Scientist: The target is arsenate reductase from Gammaproteobacteria, with this sequence: MMSIIKIYGIRNCDTVKKALKYLINKNIPHQYIDLRTDSISENEFKTMLDVIGLEILINKRSTTFRSLTEYEKKNINYELVLKFPTLIKRPVLVQDKRIMVGFNEKEYANFLVN

The starting nanobody is: QVQLVESGGGLVQAGGSLRLSCAASRYTSNMKQVAWFRRAPGKEREFVAAIRWLRGTTYYADSVKGRFTISRDHAKNTVSLQMNSLRPEDTAVYYCAITAIYSLIFPPGDYSYWGQGTRVTVSA

Folding the sequences together gives this model.
């Protein structure tokens, strides 16, 4: 039995809306986890770090990231991500230890076939 | 549509070396992980080595660690596999493949584009 697909995002983000619409239209079972209103677990964050790392996970072009102190930029941890969820790129699509960042229809199709 | 072309295969004696190359016709966002797989006669495709395009992080199957080195060249959109200390059991068709899916287990089904393959034969 395959693990449920989890999608992490922020509901107001256009790219997240497109990804959710794609999953719904294709009748793909999934669990949406809102980074602002749901408490992302430390284990979920750790899995993301283990698979893709901070460099890929963190949105360095965000206003949030640019407003961090230099110490904070170099020491991004779980507590900081809970305080500032917009640090995380959106959406993040997860099934077990398979992870995609962002939304692309062709790559979503490939991810979901497997 | 991106096309992947492998080269560098051939016949080599055990203990010898070969360098495989995989050229992409253009950069694409699907090139987040680039991997080499191989298929020996009568066997399923197996993971050999992978490289993350952005940071250059490398991954190797246990059977090739210390003997094979994967590298990439951003300017040429190429990935190479240096194969040293070759053994007869390395005989296979070698394929390069790309994916936008990050994973640490490298299942072939996650890879969206594949080259045609290049044959490597290692004689005793």
């Amino acid at each position: 039995m395959m693990s449920i697909i989890k999608i992490y995002g922020i509901r107001n983000c256009d790219t997240v809306k497109k990804a959710l619409k794609y999953l719904i239209n294709k009748n793909i079972p999934h669990q949406y986890i809102d980074l602002r209103t749901d408490s992302i677990s430390e284990n979920e964050f750790k899995t993301m770090l283990d698979v893709i790392g901070l460099e890929i996970l963190i949105n360095k072009r965000s206003t949030t990231f640019r407003s961090l102190t230099e110490y904070e930029k170099k020491n991004i941890n779980y507590e900081l991500v809970l305080k500032f969820p917009t640090l995380i790129k959106r959406p993040v699509l997860v099934q077990d230890k398979r992870i995609m960042v962002g939304f692309n229809e062709k790559e979503y199709a490939n991810f979901l076939v497997n | 549509q991106v096309q992947l072309v492998e080269s560098g295969g051939g016949l080599v004696q055990a203990g010898g070396s070969l360098r495989l190359s995989c050229a992409a016709s253009r950069y694409t966002s699907n090139m987040k992980q680039v991997a080499w797989f191989r298929r020996a006669p009568g066997k399923e495709r197996e993971f050999v080595a992978a490289i993350r395009w952005l940071r250059g992080t490398t991954y190797y199957a246990d059977s090739v660690k210390g003997r094979f080195t994967i590298s990439r060249d951003h300017a040429k959109n190429t990935v190479s596999l240096q194969m040293n200390s070759l053994r007869p059991e390395d005989t296979a068709v070698y394929y390069c493949a790309i994916t936008a899916i990050y994973s640490l287990i490298f299942p072939p089904g996650d890879y969206s584009y594949w080259g045609q393959g290049t044959r490597v034969t290692v004689s005793a």

Colleague: All the structures and binding effects we discuss are computed, and none is measured.

Scientist: Numbering sequentially along each chain, what does Ala100Leu/Tyr111Ala/Ser112Gly do in the binder's CDR3 loop?

Colleague: It gives a large predicted loss against the starting design, our template. Binder Ala100 rests against target Glu107, Ser112 grazes target Asn110, and Tyr111 has no steady target contact. The candidate cannot be placed reliably. Leucine may crowd a spot that suits alanine, but the replacements cannot be judged separately.

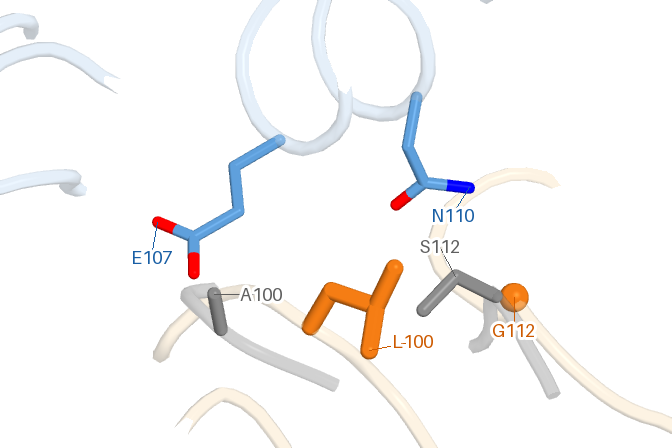
Ala100Leu/Ser112Gly is shown near target Glu107 and Asn110, with old side chains gray, new ones orange and target residues blue. Each close-up shows one of several predicted models, with close polar atoms joined by dashes; the text counts only contacts that most of the models share.

Scientist: And Tyr111Ser alone?

Colleague: The calculation strongly disfavors it, and no dependable bound arrangement emerges. Contacts don't explain this, since binder Tyr111 has no steady partner on the target. Its ring may support the shape of CDR3.

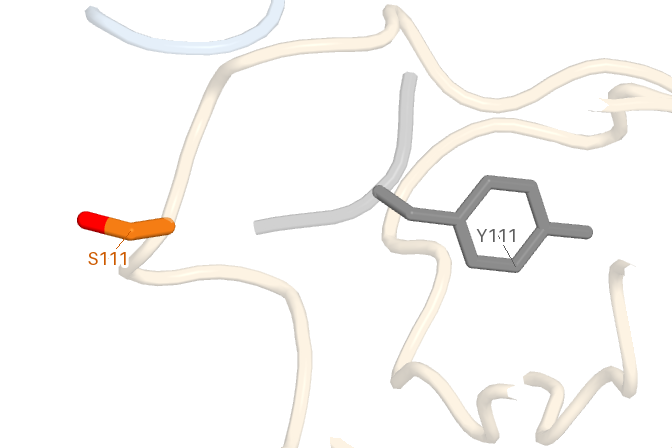
Tyr111Ser is laid onto the template's pose, with no target residue close enough to draw.

Scientist: What about Arg52Met/Ala100Asn?

Colleague: That pair is predicted to destabilize the complex greatly. Binder Arg52, in CDR2, hydrogen-bonds to the backbone of target Val51, which methionine's side chain cannot do. Asparagine adds polar bulk beside target Glu107. Either could matter, and the new contacts are uncertain.

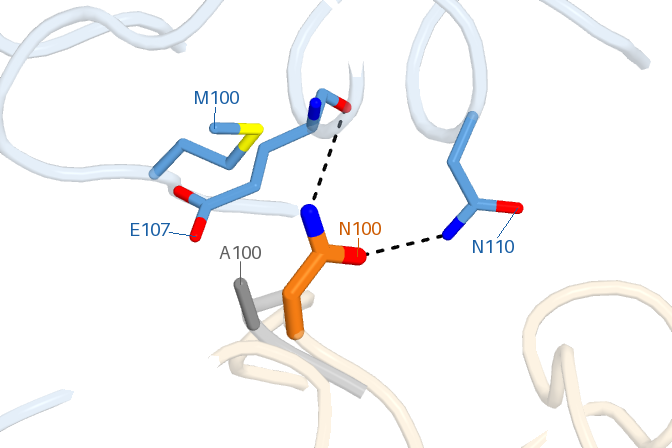
Ala100Asn appears with target Met100, Glu107 and Asn110.

Scientist: How does Arg52Ser/Ala100Gln/Asp110Ser fare?

Colleague: It is predicted to diminish binding sharply, leaving no trustworthy pose. Binder Asp110, in CDR3, forms a salt bridge with target Arg98 that neutral serine cannot keep. Binder Ser52 may also be too short to reach target Val51, and glutamine may crowd target Glu107.

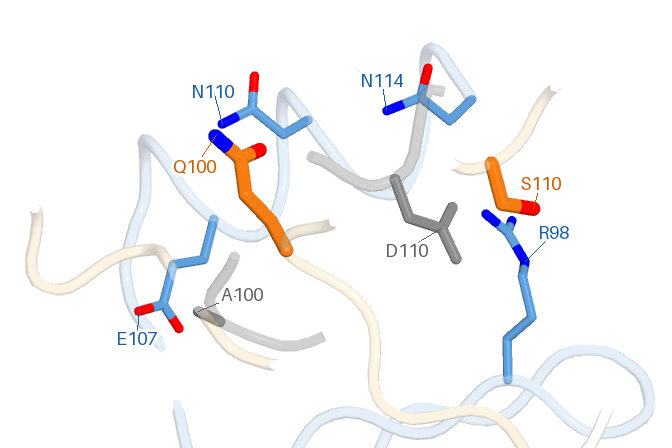
Ala100Gln/Asp110Ser is drawn with target Arg98, Glu107, Asn110 and Asn114.

Scientist: What comes of Ser103Phe/Leu104Gln/Gly109Phe in CDR3?

Colleague: A large predicted loss. In the template, Ser103 brushes target Val51, Lys97 and Arg98, Leu104 lies against target Val51, and the Gly109 backbone hydrogen-bonds to target Asn114. The candidate's placement is unresolved. Glutamine may weaken a hydrophobic contact, while the added rings may distort the loop.

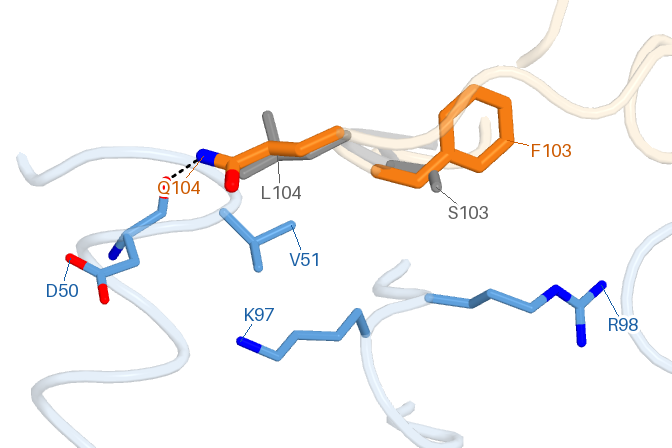
Ser103Phe/Leu104Gln is shown with target Asp50, Val51, Lys97 and Arg98.

Scientist: What does Asn30Ser do in CDR1?

Colleague: It is predicted to boost binding. Binder Asn30 only skims target Glu107, whereas serine hydrogen-bonds to it. The shorter side chain probably puts its hydroxyl at a good distance from the carboxylate. This candidate becomes the template.

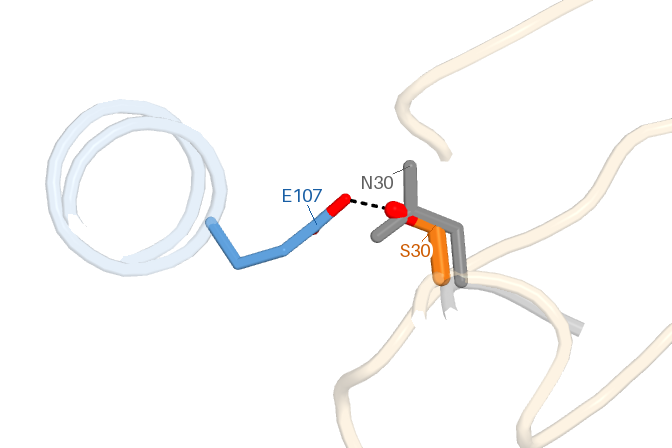
Asn30Ser is shown beside target Glu107.

Scientist: And Tyr111Arg on that template?

Colleague: It is heavily disfavored by the calculation. Binder Tyr111 makes only glancing contact with target Asn110, yet arginine leaves no reliable pose. Serine fares similarly, which suggests that the aromatic ring has a structural role within the nanobody.

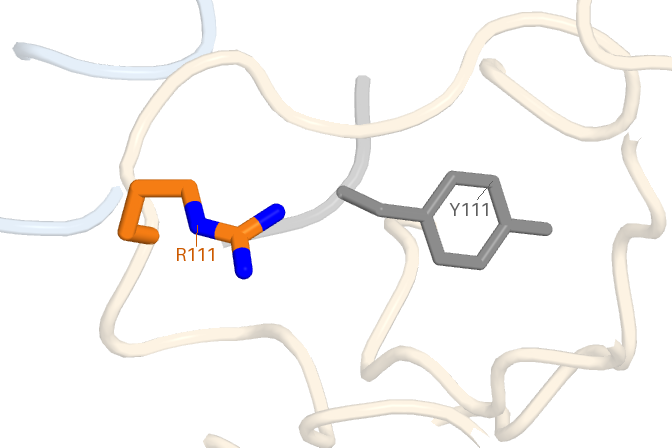
Tyr111Arg is laid onto the template's pose, with no target residue near enough to show.

Scientist: How about Tyr102Trp in CDR3?

Colleague: That is a predicted loss. Binder Tyr102 nestles against Ile52 and Ile56 on the target's helical surface and makes a backbone-to-backbone hydrogen bond with Ile99 in a target strand. Tryptophan keeps all this and also packs against Ile99, so the contacts alone don't explain the result. The larger ring may fit less comfortably.

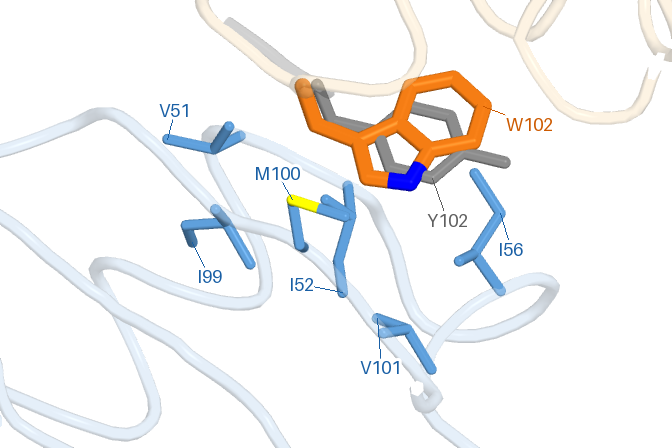
Tyr102Trp is shown among target residues including Ile52, Ile56 and Ile99.

Scientist: What happens with Gln33Ile/Pro107Arg?

Colleague: The calculation favors it, and both replacements join the template. Binder position 33, in CDR1, has no steady target contact before or after. In CDR3, Pro107 grazes target Asn114, while arginine brings its positive charge near target Arg98, normally a drawback. Binder Arg52 gains a hydrogen bond to the backbone of target Ile52. The local contacts don't explain the gain, though the loops may settle differently.

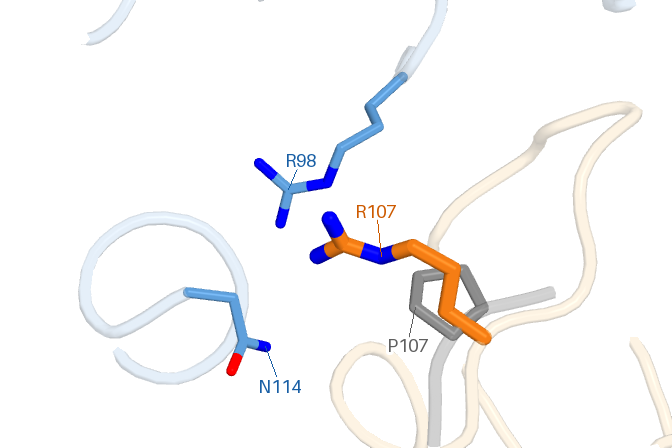
Pro107Arg appears with target Arg98 and Asn114.

Scientist: What is the effect of Leu104Arg?

Colleague: It is predicted to destabilize the complex severely. Binder Leu104 packs against target Val51, but arginine gives that up and merely brushes target Lys97. Trading a hydrophobic contact for a positive charge near lysine probably costs more than a new hydrogen bond, from binder Ser29 to target Asn104, returns.

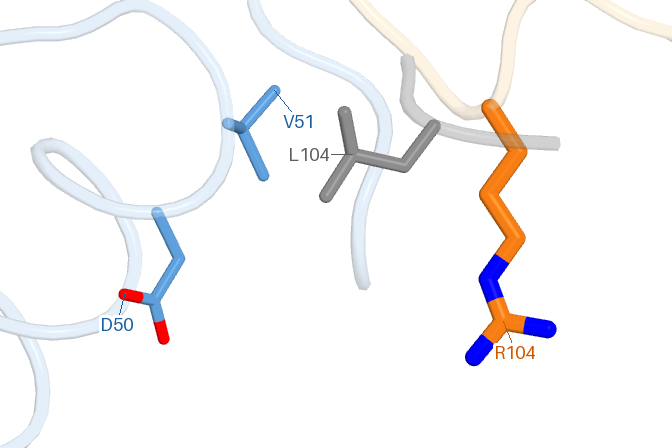
Leu104Arg is drawn with target Asp50 and Val51.

Scientist: And Ile101Trp/Ser103Gln?

Colleague: The predicted loss is large. Binder Ile101, in CDR3, fits against target Arg98, Met100 and Phe111, while Ser103 touches the target only lightly. Tryptophan may be too big for that space, but the candidate has no credible pose, and glutamine could contribute.

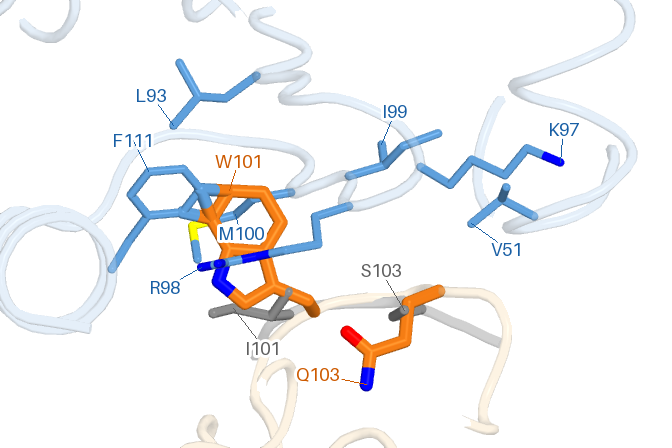
Ile101Trp/Ser103Gln is shown with target residues including Val51, Arg98, Met100 and Phe111.

Scientist: How does Ala100Asn/Ser112Lys compare with the template?

Colleague: It is predicted to diminish binding greatly. Binder Asn100 still rests on target Glu107, but the hydrogen bond from Ser112 to that glutamate disappears, and lysine lies against target Asn110. Binder Ser29 gains a hydrogen bond to Glu107, while Ser30 stops packing there and Ile101 loses contact with target Met100. The larger side chains may be shifting the neighboring loops.

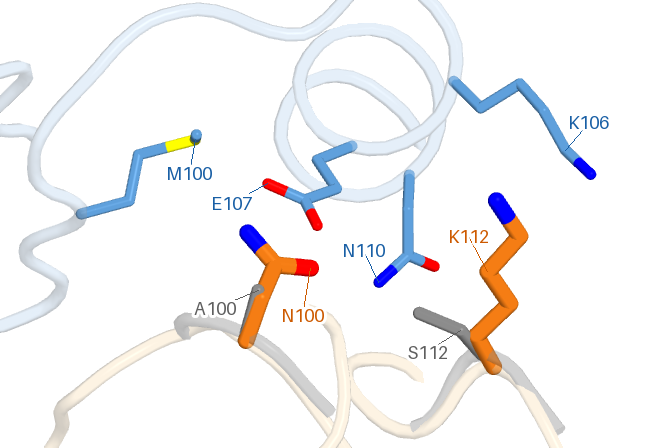
Ala100Asn/Ser112Lys appears with target Met100, Lys106, Glu107 and Asn110.

Scientist: What about Ser30Asn/Arg52Ser/Ile101Asn?

Colleague: It is strongly disfavored by the calculation, with no clear placement. Binder Ser30 hydrogen-bonds to target Glu107, so restoring asparagine undoes a favored replacement. Serine probably cannot copy the bonds from binder Arg52 to the backbone of target Val51 and Ile52, and Asn101 offers a polar amide to hydrophobic target Met100 and Phe111.

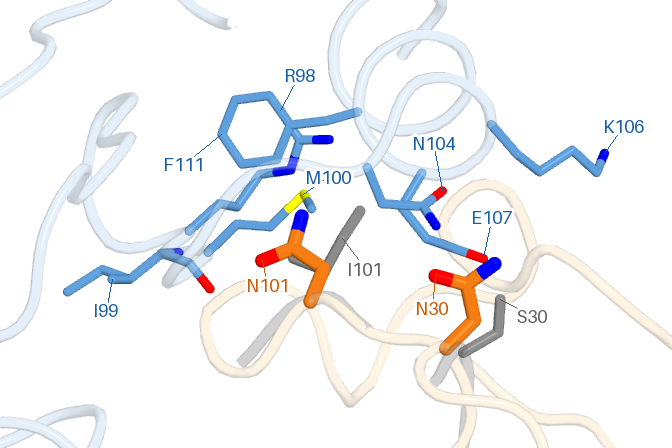
Ser30Asn/Ile101Asn is laid onto the template's pose near target residues including Met100, Glu107 and Phe111.

Scientist: What does Ile101Leu/Asp110Tyr give?

Colleague: A steep predicted loss. Both original binder residues lean on target Arg98, and Asp110 also pairs with its charge, which tyrosine cannot do. Leucine stays hydrophobic but branches differently from isoleucine. The new contacts are uncertain, and leucine's own effect is unknown.

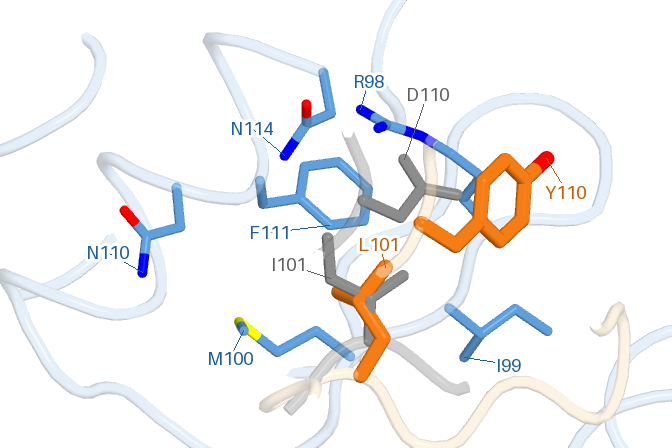
Ile101Leu/Asp110Tyr is drawn with target residues including Arg98, Met100, Asn110 and Phe111.

Scientist: And Arg55Leu/Tyr102Asn?

Colleague: This candidate is predicted to destabilize the complex greatly and has no settled pose. Binder Arg55, in CDR2, forms a salt bridge with target Glu55, and leucine removes the charge. Asparagine lacks the ring that covers target Ile52 and Ile56, which plausibly costs hydrophobic packing.

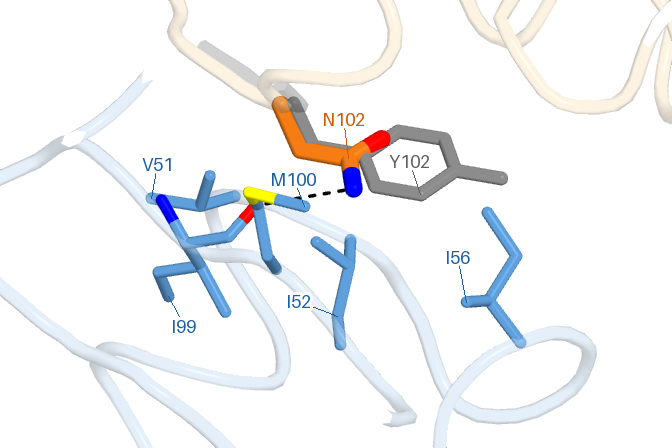
Tyr102Asn is shown with target Val51, Ile52, Ile56, Ile99 and Met100.

Scientist: How does Ser29Thr/Tyr102Arg/Ser103Asn do?

Colleague: The calculation disfavors it by a wide margin. Binder Ser29, in CDR1, only grazes target Asn104, and Ser103 is similarly peripheral. Putting arginine's charge against target Ile52 and Ile56 is a likely problem, though its effect isn't isolated and the bound geometry is unreliable.

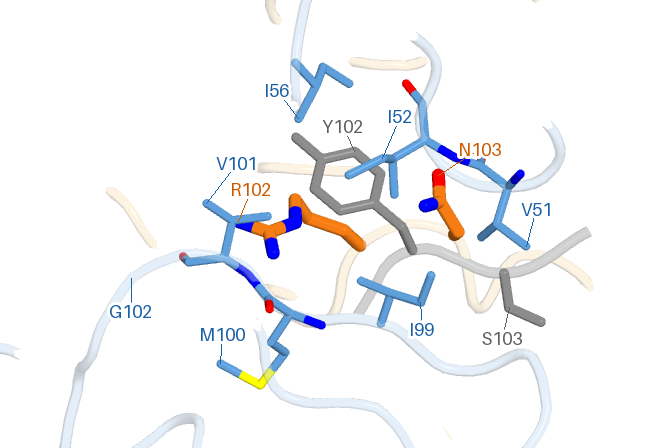
Tyr102Arg/Ser103Asn is laid onto the template's pose near target residues including Val51, Ile52, Ile56 and Ile99.

Scientist: What follows from Ser30Lys/Arg52Ile/Tyr102Ile?

Colleague: Another large predicted loss, without a convincing pose. The binder gives up the hydroxyl facing target Glu107, the arginine bonding to the target backbone, and the ring against target Ile52 and Ile56. Isoleucine at 102 is hydrophobic but may lack the ring's reach.

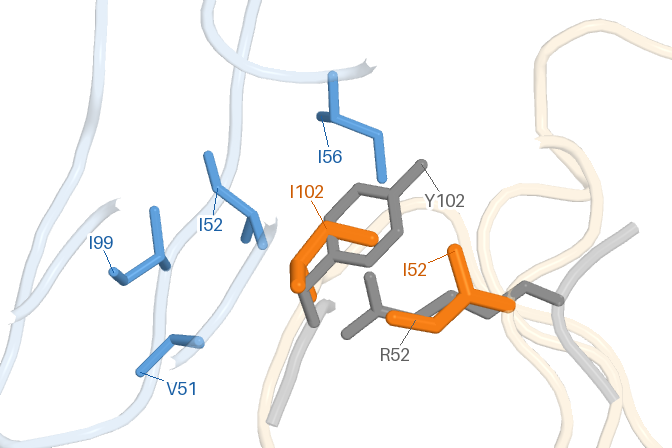
Arg52Ile/Tyr102Ile appears with target Val51, Ile52, Ile56 and Ile99.

Scientist: What about Arg52Trp/Arg55Asn/Ser112Ala?

Colleague: It is predicted to stabilize the complex greatly and becomes the template. Binder Trp52 keeps the hydrogen bond to the backbone of target Val51, loses the one to target Ile52, and adds packing against target Ile56. Binder Asn55 gives up the salt bridge but lies against target Glu55 and Ile56. Binder Ala112 loses serine's bond to target Glu107 and just brushes target Asn110.

Elsewhere in the binder, Ser29 and the Ser30 backbone now hydrogen-bond to that glutamate, although Ser30 no longer packs against it, and Tyr102 gains packing with target Ile99. Fuller burial of target Ile56 may explain the gain, but no single replacement can take the credit.

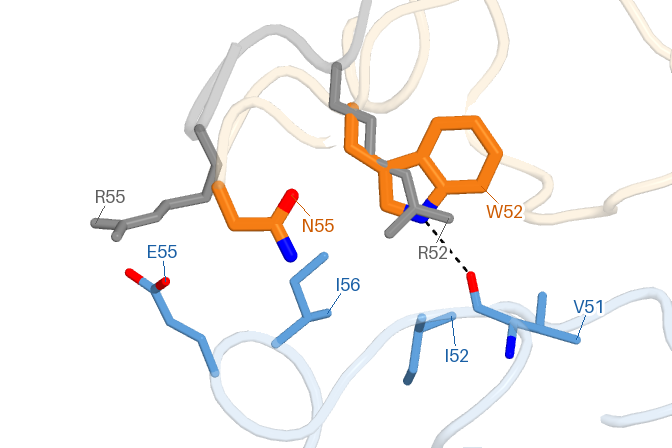
Arg52Trp/Arg55Asn is shown with target Val51, Ile52, Glu55 and Ile56.

Scientist: Which design ranks best overall?

Colleague: That one, with a large predicted gain over the start. It carries Asn30Ser/Gln33Ile/Arg52Trp/Arg55Asn/Pro107Arg/Ser112Ala, and its sequence is: QVQLVESGGGLVQAGGSLRLSCAASRYTSSMKIVAWFRRAPGKEREFVAAIWWLNGTTYYADSVKGRFTISRDHAKNTVSLQMNSLRPEDTAVYYCAITAIYSLIFRPGDYAYWGQGTRVTVSA

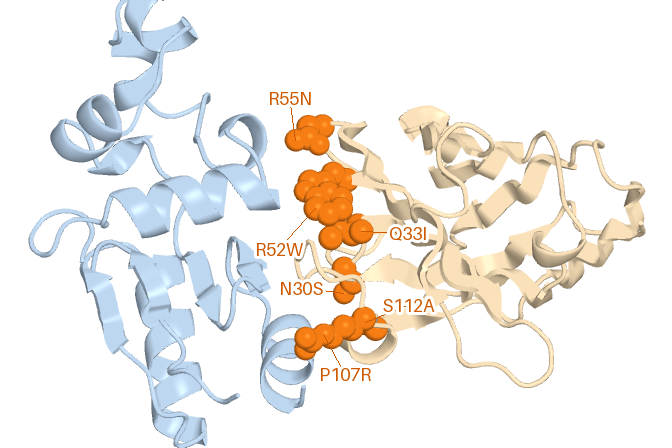
The whole final complex shows the target in pale blue, the binder in pale orange, and side chains that differ from the start as orange spheres.

Scientist: So what does this target want from a binder?

Colleague: The predictions favor a hydrophobic center built from CDR3: Ile101 against target Arg98, Met100 and Phe111, Tyr102 against target Ile52, Ile56 and Ile99, and Leu104 against target Val51. Backbone hydrogen bonds join binder Tyr102 to target Ile99 and binder Gly109 to target Asn114.

Around that center, they favor an acidic side chain at binder position 110 for target Arg98, and small residues facing target Glu107, namely serines at 29 and 30 and alanine at 100. In CDR2, the best combination has tryptophan at 52, which can both donate a hydrogen bond and pack, beside asparagine at 55.

The clearest things to avoid in the binder are arginine at 104, tryptophan at 102, and serine or arginine in place of Tyr111, even though that tyrosine hardly meets the target. Enlarging Ala100 or replacing Ile101 or Asp110 also looks unfavorable in the predictions, but that evidence comes only from combined replacements.